# Shaping an antibody interface against a phage SaV-like protein

The target is a SaV-like protein, or possibly one domain of it, from an uncultured Caudovirales phage.

Target sequence: MSFFVKKAEPKEIKIPQRIRNLDRASLLQWFDNSIMSLGASFDKWRYHDGPIGEVDDAIIALNNIWEELQGRVDAHN

The site is mostly helical. It includes the aromatic ring of target Trp30, an acidic patch formed by Glu54, Asp56 and Asp57, and the basic residues Lys14, Arg18 and Lys44. The binder is an antibody Fv, with its heavy and light chains each numbered sequentially.

Starting design: VH: QVQLQESGPGLVKPSETLSLTCTVSGGSIDSGDYFWTWIRQSPGKGLEWIGHIKFGPSTNYNPSLKSRLTISIDTSKTQFSLKLSSVTAADTAIYYCVRAGLSGPKNIWGQGTMVTVSS VL: DIQMTQSPSSLSASVGDRVTITCQASQDTNAALNWYQQKPGKAPKLLIYDTDDLNTGVPSRFSGSGSGTDFTFTISSLQPEDIATYFCQHEDLNTMAFGGGTKVEIK

Computed backbone of the complex, before any changes:
Amino acid sequence: MSFFVKKAEPKEIKIPQRIRNLDRASLLQWFDNSIMSLGASFDKWRYHDGPIGEVDDAIIALNNIWEELQGRVDAHN
Amino acid sequence: QVQLQESGPGLVKPSETLSLTCTVSGGSIDSGDYFWTWIRQSPGKGLEWIGHIKFGPSTNYNPSLKSRLTISIDTSKTQFSLKLSSVTAADTAIYYCVRAGLSGPKNIWGQGTMVTVSS
Amino acid sequence: DIQMTQSPSSLSASVGDRVTITCQASQDTNAALNWYQQKPGKAPKLLIYDTDDLNTGVPSRFSGSGSGTDFTFTISSLQPEDIATYFCQHEDLNTMAFGGGTKVEIK
């Protein structure tokens, strides 16, 4: 299940190839980076007039990385 | 709304250093989700990726330019910059700064700035 | 280092024609391909990302397809406002490479 789901077009958003190409260590590192980016961008949006688009981009990145991680677990099982 | 604007001298003499700055307004430059990118365009070579910097920071450079190239980020000014040393006429181009994303289609381009290398 | 070979370099077609542009990567890095439209004096505008996904606000007459090293961009019914130069772009987290461009004109 995606960590955060963006409401979008009826077609399901596929995982970008650049994310699917990452090795496991890189994928986990980018997930950690995106968690920190979400927190920072949400704080900026909430308290400092930061753009909501940065929050949206962080959510999309996290969802894509999470979907790829889940897909690899499912394939391994 | 996030906007990118290139600035710097439009004319640079051969053998000198080309120096450009991209100012980011309406958004953050310290997010790990973006690549702060320089691309140039010339009649002879079309669009050419120069390199990028992501916050952290880390850089990737076009191998053909790497020996002459520095890209840096200044978070206090919300800017990133390009320095290209030892320029020749081959470096004459329109230079664009671009915010590229880790995921999704939301690349944001500056307007471009023309740089001419001439005696 | 990835080289993109885009063809044709120019084409001329009538309004309503189907237009096809191709890009070939020098090797298969399993990377995705983007397509841009550029009009004179303007920065490139993203039309297609990740090989076949239509960017927001882009008319449905534009489409992309391909895999491996061979990629295709199609305008199903050419319109006068589609006069522009079109570029393919390969990218991953470390590099970008662009095709040489295709200038599209109306007969």
């Amino acid at each position: 299940m995606s960590f955060f789901v963006k409401k979008a077009e009826p077609k399901e958003i596929k995982i970008p190839q650049r994310i699917r190409n990452l090795d496991r260590a890189s994928l986990l590192q980018w997930f950690d980076n995106s968690i920190m980016s979400l927190g920072a961008s949400f704080d900026k949006w909430r308290y400092h007039d930061g753009p909501i688009g940065e929050v949206d981009d962080a959510i999309i990145a996290l969802n894509n990385i999470w979907e790829e991680l889940q897909g690899r677990v499912d394939a391994h099982n | 709304q996030v906007q990118l604007q290139e600035s710097g001298p439009g004319l640079v003499k051969p053998s000198e250093t080309l120096s450009l700055t991209c100012t980011v307004s309406g958004g953050s430059i310290d997010s790990g989700d973006y690549f702060w990118t320089w691309i140039r365009q010339s009649p002879g070579k079309g669009l050419e990726w120069i390199g990028h910097i992501k916050f952290g920071p880390s850089t990737n450079y076009n191998p053909s330019l790497k020996s002459r190239l520095t890209i840096s980020i200044d978070t206090s000014k919300t800017q990133f910059s390009l320095k290209l040393s030892s320029v020749t006429a081959a470096d004459t181009a329109i230079y664009y700064c671009v915010r590229a994303g880790l995921s999704g289609p939301k690349n944001i381009w500056g307007q471009g700035t023309m740089v001419t290398v001439s005696s | 280092d990835i080289q993109m070979t885009q063809s044709p370099s120019s084409l001329s077609a009538s309004v309503g024609d189907r237009v096809t542009i191709t890009c070939q990567a020098s090797q298969d890095t399993n990377a995705a391909l983007n397509w841009y439209q550029q009009k004179p004096g303007k920065a490139p505008k993203l039309l297609i990302y990740d090989t076949d996904d239509l960017n927001t606000g882009v008319p449905s007459r534009f489409s992309g397809s391909g895999s491996g090293t061979d990629f295709t961009f199609t305008i199903s019914s050419l319109q006068p406002e589609d006069i522009a130069t079109y570029f393919c772009q390969h990218e991953d987290l470390n590099t970008m490479a662009f095709g040489g461009g295709t200038k599209v004109e109306i007969k």

Every structure and binding effect here is computed, and however plausible, none has been measured.

## Trial 1: heavy Tyr34 to His

According to the structural model, heavy Tyr34 to His greatly decreases binding. In CDR-H1, tyrosine rests against target Glu54 and Asp57 and hydrogen bonds to Asp57. Histidine is shorter and may be unable to do both jobs, but the variant has no reliable pose, so its contacts are unknown. Tyrosine stays.

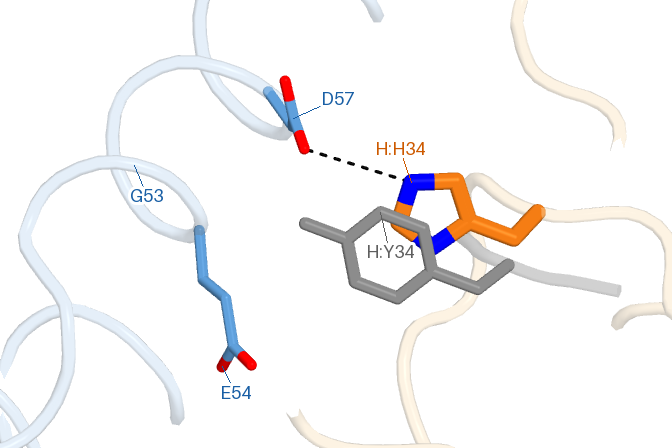
Heavy Tyr34 to His beside target Gly53, Glu54 and Asp57, with the old side chain gray, the new one orange and the target's residues blue. These views use one predicted model apiece and draw its polar contacts as dashes; only those that persist from model to model count as bonds in the text.

## Trial 2: light Asn30 to Ser

Predicted binding by the light Asn30 to Ser variant resembles that of the best design so far. This CDR-L1 asparagine only grazes target Gln17, whereas serine hydrogen bonds to target Asn21. An extra bond need not help, perhaps because water serves these polar groups equally well. The mutation is dropped.

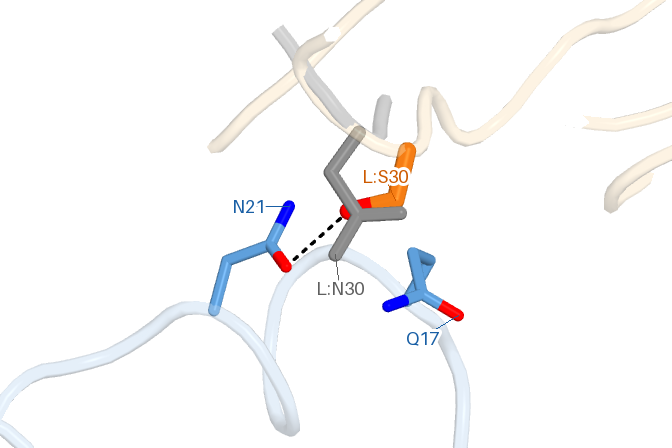
Light Asn30 to Ser, with target Gln17 and Asn21.

## Trial 3: heavy Asp33 to Leu

With heavy Asp33 to Leu, the binder is expected to hold the target more firmly. The CDR-H1 aspartate makes only faint contacts, including one with the like-charged target Asp57. Leucine settles against target Trp30, Ser34, Ser37 and Ala58, although light Asp50 stops packing against target Lys14. Replacing a poorly placed charge with a nonpolar side chain probably explains the gain. Leu33 is carried forward.

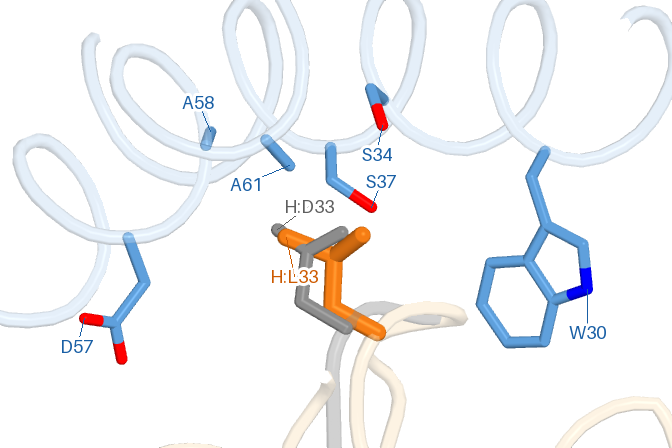
Heavy Asp33 to Leu, with target Trp30, Ser34, Ser37, Asp57, Ala58 and Ala61.

## Trial 4: light Asn30 to Gly

The light Asn30 to Gly variant keeps its predicted affinity. The residue's backbone hydrogen bond moves from target Asn21 to Gln17, and light Ala32 gains contact with Gln17. Since serine and glycine both substitute, this side chain seems to matter little. Asparagine stays.

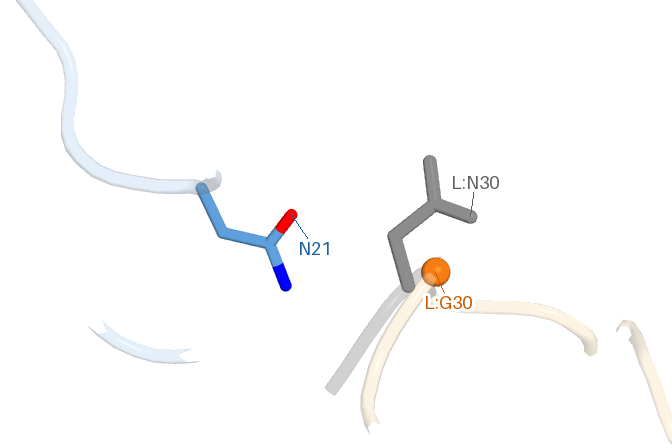
Light Asn30 to Gly, with target Asn21.

## Trial 5: heavy Gly101 to Phe and heavy Ser103 to Ala

Put simply, these two CDR-H3 mutations make the binder stick more tightly in the model. Phe101 keeps glycine's backbone hydrogen bond to target Arg18 and lays its ring against target Asp57 and Ile60. Ser103 only skims target Pro16 and Arg18, whereas Ala103 sits against target Ala61 and bonds through its backbone to Asn64.

Elsewhere, heavy Gly32 gains a backbone bond to target Ser37, while heavy Lys106 and light Glu91 lose some packing. Added nonpolar contact plausibly drives the gain, but neither mutation can be credited alone. Both are carried forward.

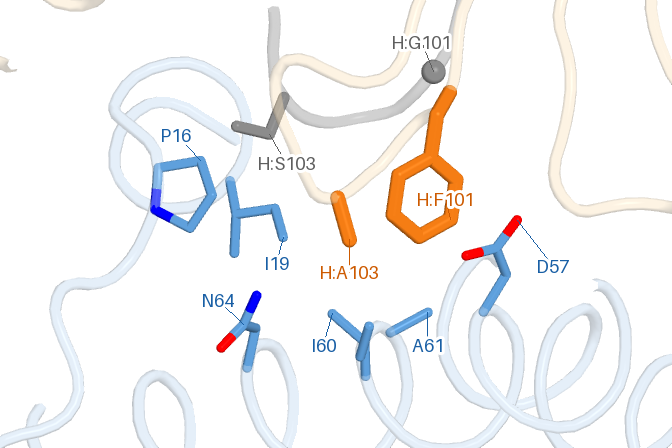
Heavy Gly101 to Phe and Ser103 to Ala, with the old binder laid onto the new pose beside target Pro16, Ile19, Asp57, Ile60, Ala61 and Asn64.

## Trial 6: heavy Phe101 to Tyr and light Asp53 to Glu

According to the structural model, this pair leaves binding essentially unaffected. Tyr101 still lies against target Asp57 and adds a hydrogen bond to its backbone, but gives up the Ile60 contact and the Arg18 bond. In CDR-L2, Glu53 preserves aspartate's packing and salt bridge with target Lys14. Gains and losses may cancel, and neither mutation is kept.

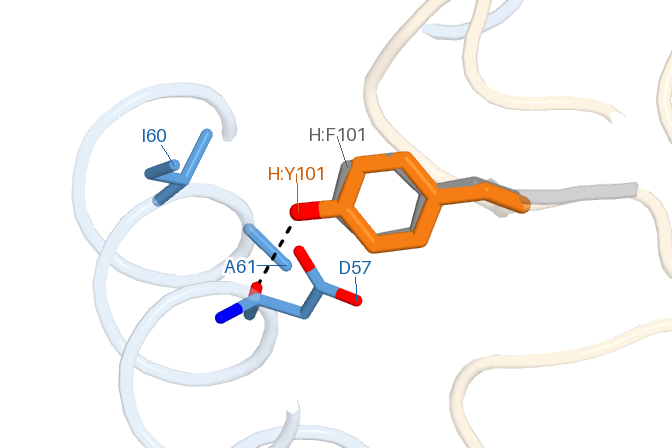
Heavy Phe101 to Tyr, with target Asp57, Ile60 and Ala61.

## Trial 7: heavy Gly104 to Thr

Computed binding by the heavy Gly104 to Thr variant is close to that of the best design so far. Glycine, in CDR-H3, brushes target Pro16 and Arg18; threonine also reaches Ile60 and Asn64, but just as faintly. Heavy Ala103 loses its bond to target Asn64, while light Asn30 and Ala31 gain packing. The added bulk apparently finds little to grip, and glycine stays.

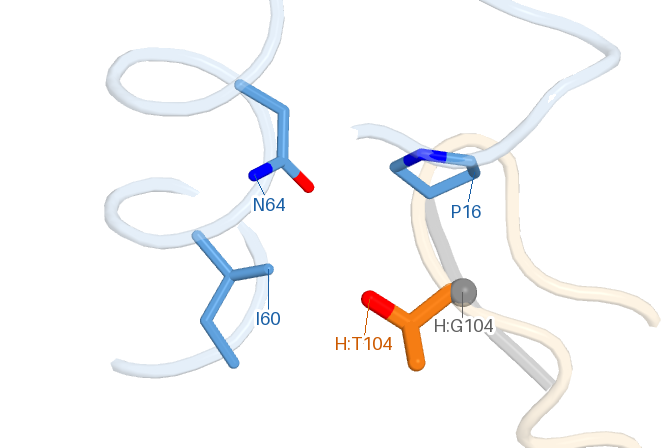
Heavy Gly104 to Thr, with target Pro16, Ile60 and Asn64.

## Trial 8: light Asp53 to Asn

With light Asp53 to Asn, the binder is predicted to hold the target about as firmly. Neutral asparagine loses the salt bridge to target Lys14 and retains only a glancing contact. The bridge therefore seems to contribute little, as is common for charge pairs in contact with water. Aspartate stays.

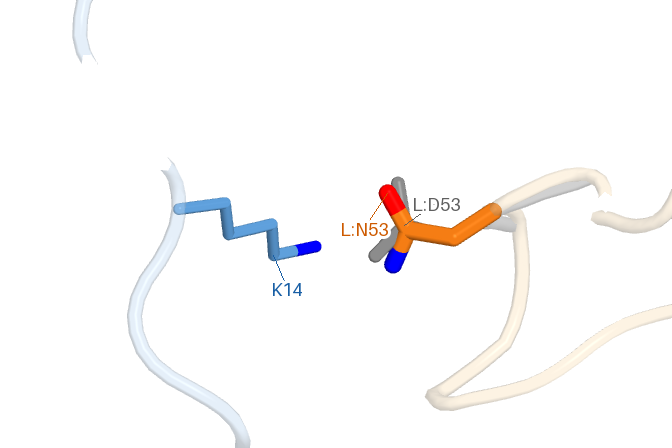
Light Asp53 to Asn, with target Lys14.

## Trial 9: heavy Leu102 to Ile and heavy Gly104 to Thr

This double variant keeps its modelled affinity. In CDR-H3, isoleucine maintains leucine's contact with target Trp30 and adds Ala61, suggesting that either hydrophobic shape fits. Thr104 again makes only faint contacts. Heavy Ala103 loses its bond to target Asn64, while light Asn30 gains one to target Gln17. Neither mutation is kept.

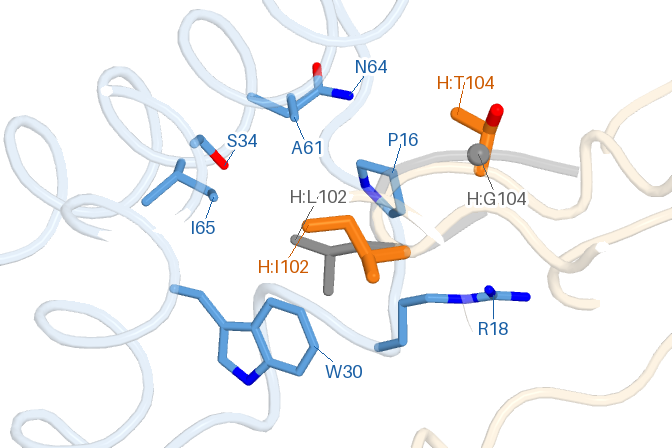
Heavy Leu102 to Ile and Gly104 to Thr, with target Pro16, Arg18, Trp30, Ser34, Ala61, Asn64 and Ile65.

## Trial 10: heavy Gly27 to Leu

Put simply, heavy Gly27 to Leu makes the binder stick less tightly in the prediction. This CDR-H1 glycine hardly meets target Pro51 and Glu54. Leucine presses against Glu54, but neighboring heavy Ser28 loses its backbone bond to that residue. Light Asp50 and Leu93 also lose packing against target Gln17 and Trp30, respectively. The bulk may disturb the loop and shift the whole binder. Glycine stays.

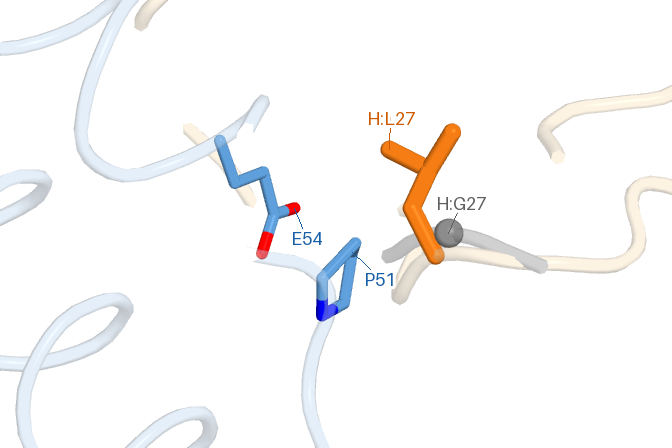
Heavy Gly27 to Leu, with target Pro51 and Glu54.

## Trial 11: heavy Ser31 to Asn

According to the structural model, heavy Ser31 to Asn increases binding. The CDR-H1 serine scarcely reaches target Ser37, whereas the longer asparagine hydrogen bonds to it, replacing the backbone bond from heavy Gly32. Heavy Leu33 also trades contact with target Asp57 for packing against Trp30 and Ala61, a more suitable setting for leucine. Both effects may contribute. Asn31 is carried forward.

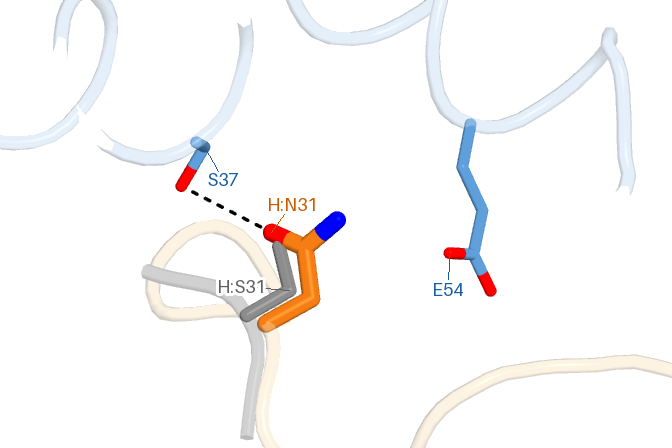
Heavy Ser31 to Asn, with target Ser37 and Glu54.

## Trial 12: light Ala31 to Gly

Predicted binding by the light Ala31 to Gly variant roughly matches that of the best design so far. In CDR-L1, alanine grazes target Gln17 and Asn21, and glycine only Gln17. Light Asn30 swaps a hydrogen bond to target Asn21 for packing, light Glu91 gains packing and heavy Leu33 loses some. The methyl group appears dispensable, but the mutation offers no gain and is dropped.

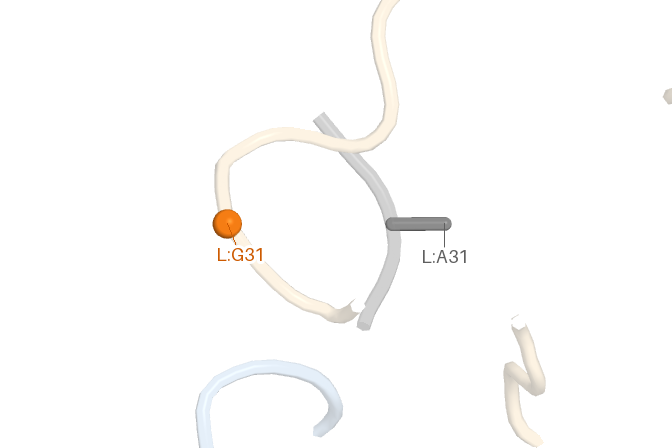
Light Ala31 to Gly, with the old binder laid onto the new pose and no target residue close enough to be drawn.

## Trial 13: heavy Phe101 to Tyr and light Leu93 to Tyr

With these two tyrosines, the binder is expected to hold the target less firmly. Heavy Tyr101 bonds to target Arg18 and the backbone of Asp57 and Ala61, but leaves Ile60. In CDR-L3, leucine nestles against target Arg18, Leu22 and Trp30, whereas Tyr93 keeps only Leu22. Heavy Leu33 also loses target Trp30 and Ala61.

Because Tyr101 is tolerated in trial 6, Tyr93 is the likelier cause, although neither is tested alone. Both are dropped.

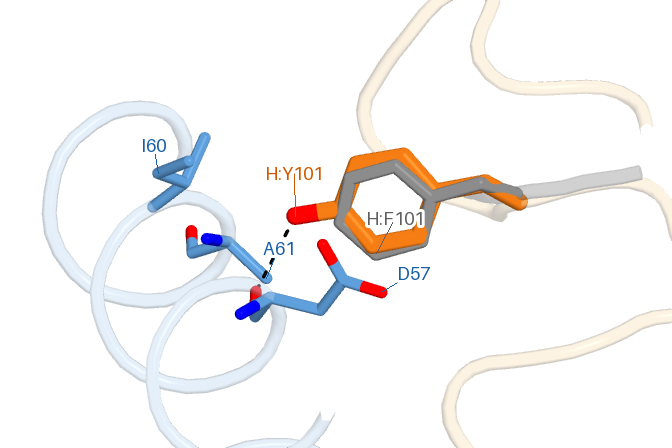
Heavy Phe101 to Tyr, with target Asp57, Ile60 and Ala61.

## Trial 14: heavy Leu102 to Arg

The heavy Leu102 to Arg variant loses a great deal of predicted affinity. Arginine still touches target Trp30 and adds a backbone bond to target Arg18. However, heavy Leu33 and Phe35 both lose Trp30, and a new contact from heavy Ala103 apparently cannot compensate. A long, positive side chain probably disrupts this hydrophobic cluster and may be repelled by Arg18. Leucine stays.

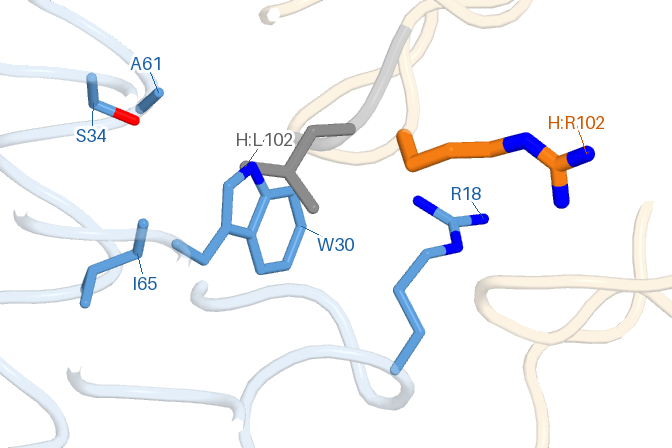
Heavy Leu102 to Arg, with target Arg18, Trp30, Ser34, Ala61 and Ile65.

## Trial 15: heavy Leu102 to Ile and heavy Pro105 to His

Put simply, this CDR-H3 pair leaves the modelled binder sticking much as before. Ile102 retains target Trp30 and gains a backbone bond to Arg18, while heavy Gly104 loses its own. Position 105 exchanges a faint contact with target Arg18 for one with Ile60. Nearby packing shifts without apparent net benefit, and neither mutation is kept.

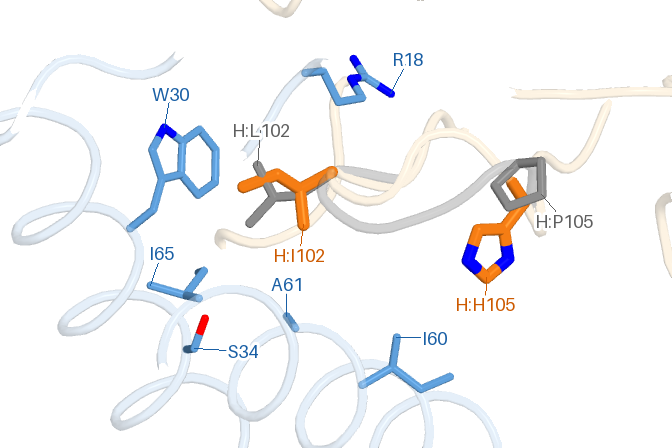
Heavy Leu102 to Ile and Pro105 to His, with target Arg18, Trp30, Ser34, Ile60, Ala61 and Ile65.

## The resulting design

The best design overall comes from trial 11 and carries heavy Ser31 to Asn, Asp33 to Leu, Gly101 to Phe and Ser103 to Ala. It is predicted to bind far better than the start, and its interface is modelled with confidence.

Final design: VH: QVQLQESGPGLVKPSETLSLTCTVSGGSIDNGLYFWTWIRQSPGKGLEWIGHIKFGPSTNYNPSLKSRLTISIDTSKTQFSLKLSSVTAADTAIYYCVRAFLAGPKNIWGQGTMVTVSS VL: DIQMTQSPSSLSASVGDRVTITCQASQDTNAALNWYQQKPGKAPKLLIYDTDDLNTGVPSRFSGSGSGTDFTFTISSLQPEDIATYFCQHEDLNTMAFGGGTKVEIK

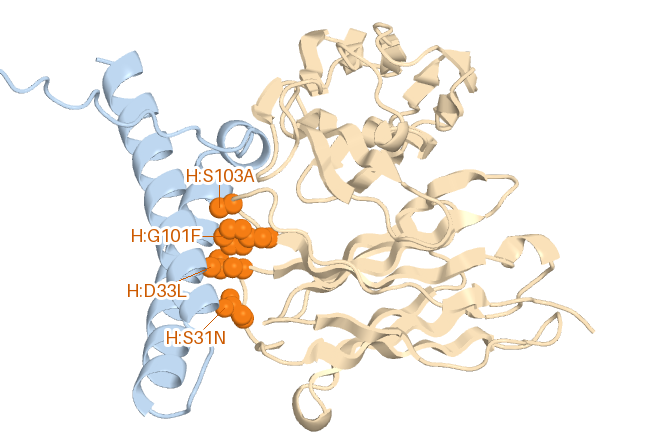
The whole final complex, with the target pale blue, the binder pale orange and the side chains that differ from the start as orange spheres.

## What this target wants from a binder

The predictions favor a hydrophobic cluster around target Trp30, built from heavy Leu33, Phe35 and Leu102 and light Leu93, with isoleucine apparently acceptable at heavy 102. Beside it, they favor an aromatic ring at heavy 101 paired with alanine at heavy 103, covering target Asp57, Ile60 and Ala61.

The favored polar contacts come from heavy Tyr34 to target Asp57 and heavy Asn31 to target Ser37. Salt bridges also link heavy Asp30 to target Lys44, heavy Arg99 and Lys106 to the acidic patch, and light Glu91 to target Arg18, although their importance is untested. Light 30, 31 and 53 and heavy 104 tolerate the substitutions tried.

The predictions disfavor charge at heavy 33 or 102, histidine at heavy 34, bulk at heavy 27 and, less certainly, tyrosine at light 93. Above all, they favor new contacts that leave the packing around target Trp30 intact.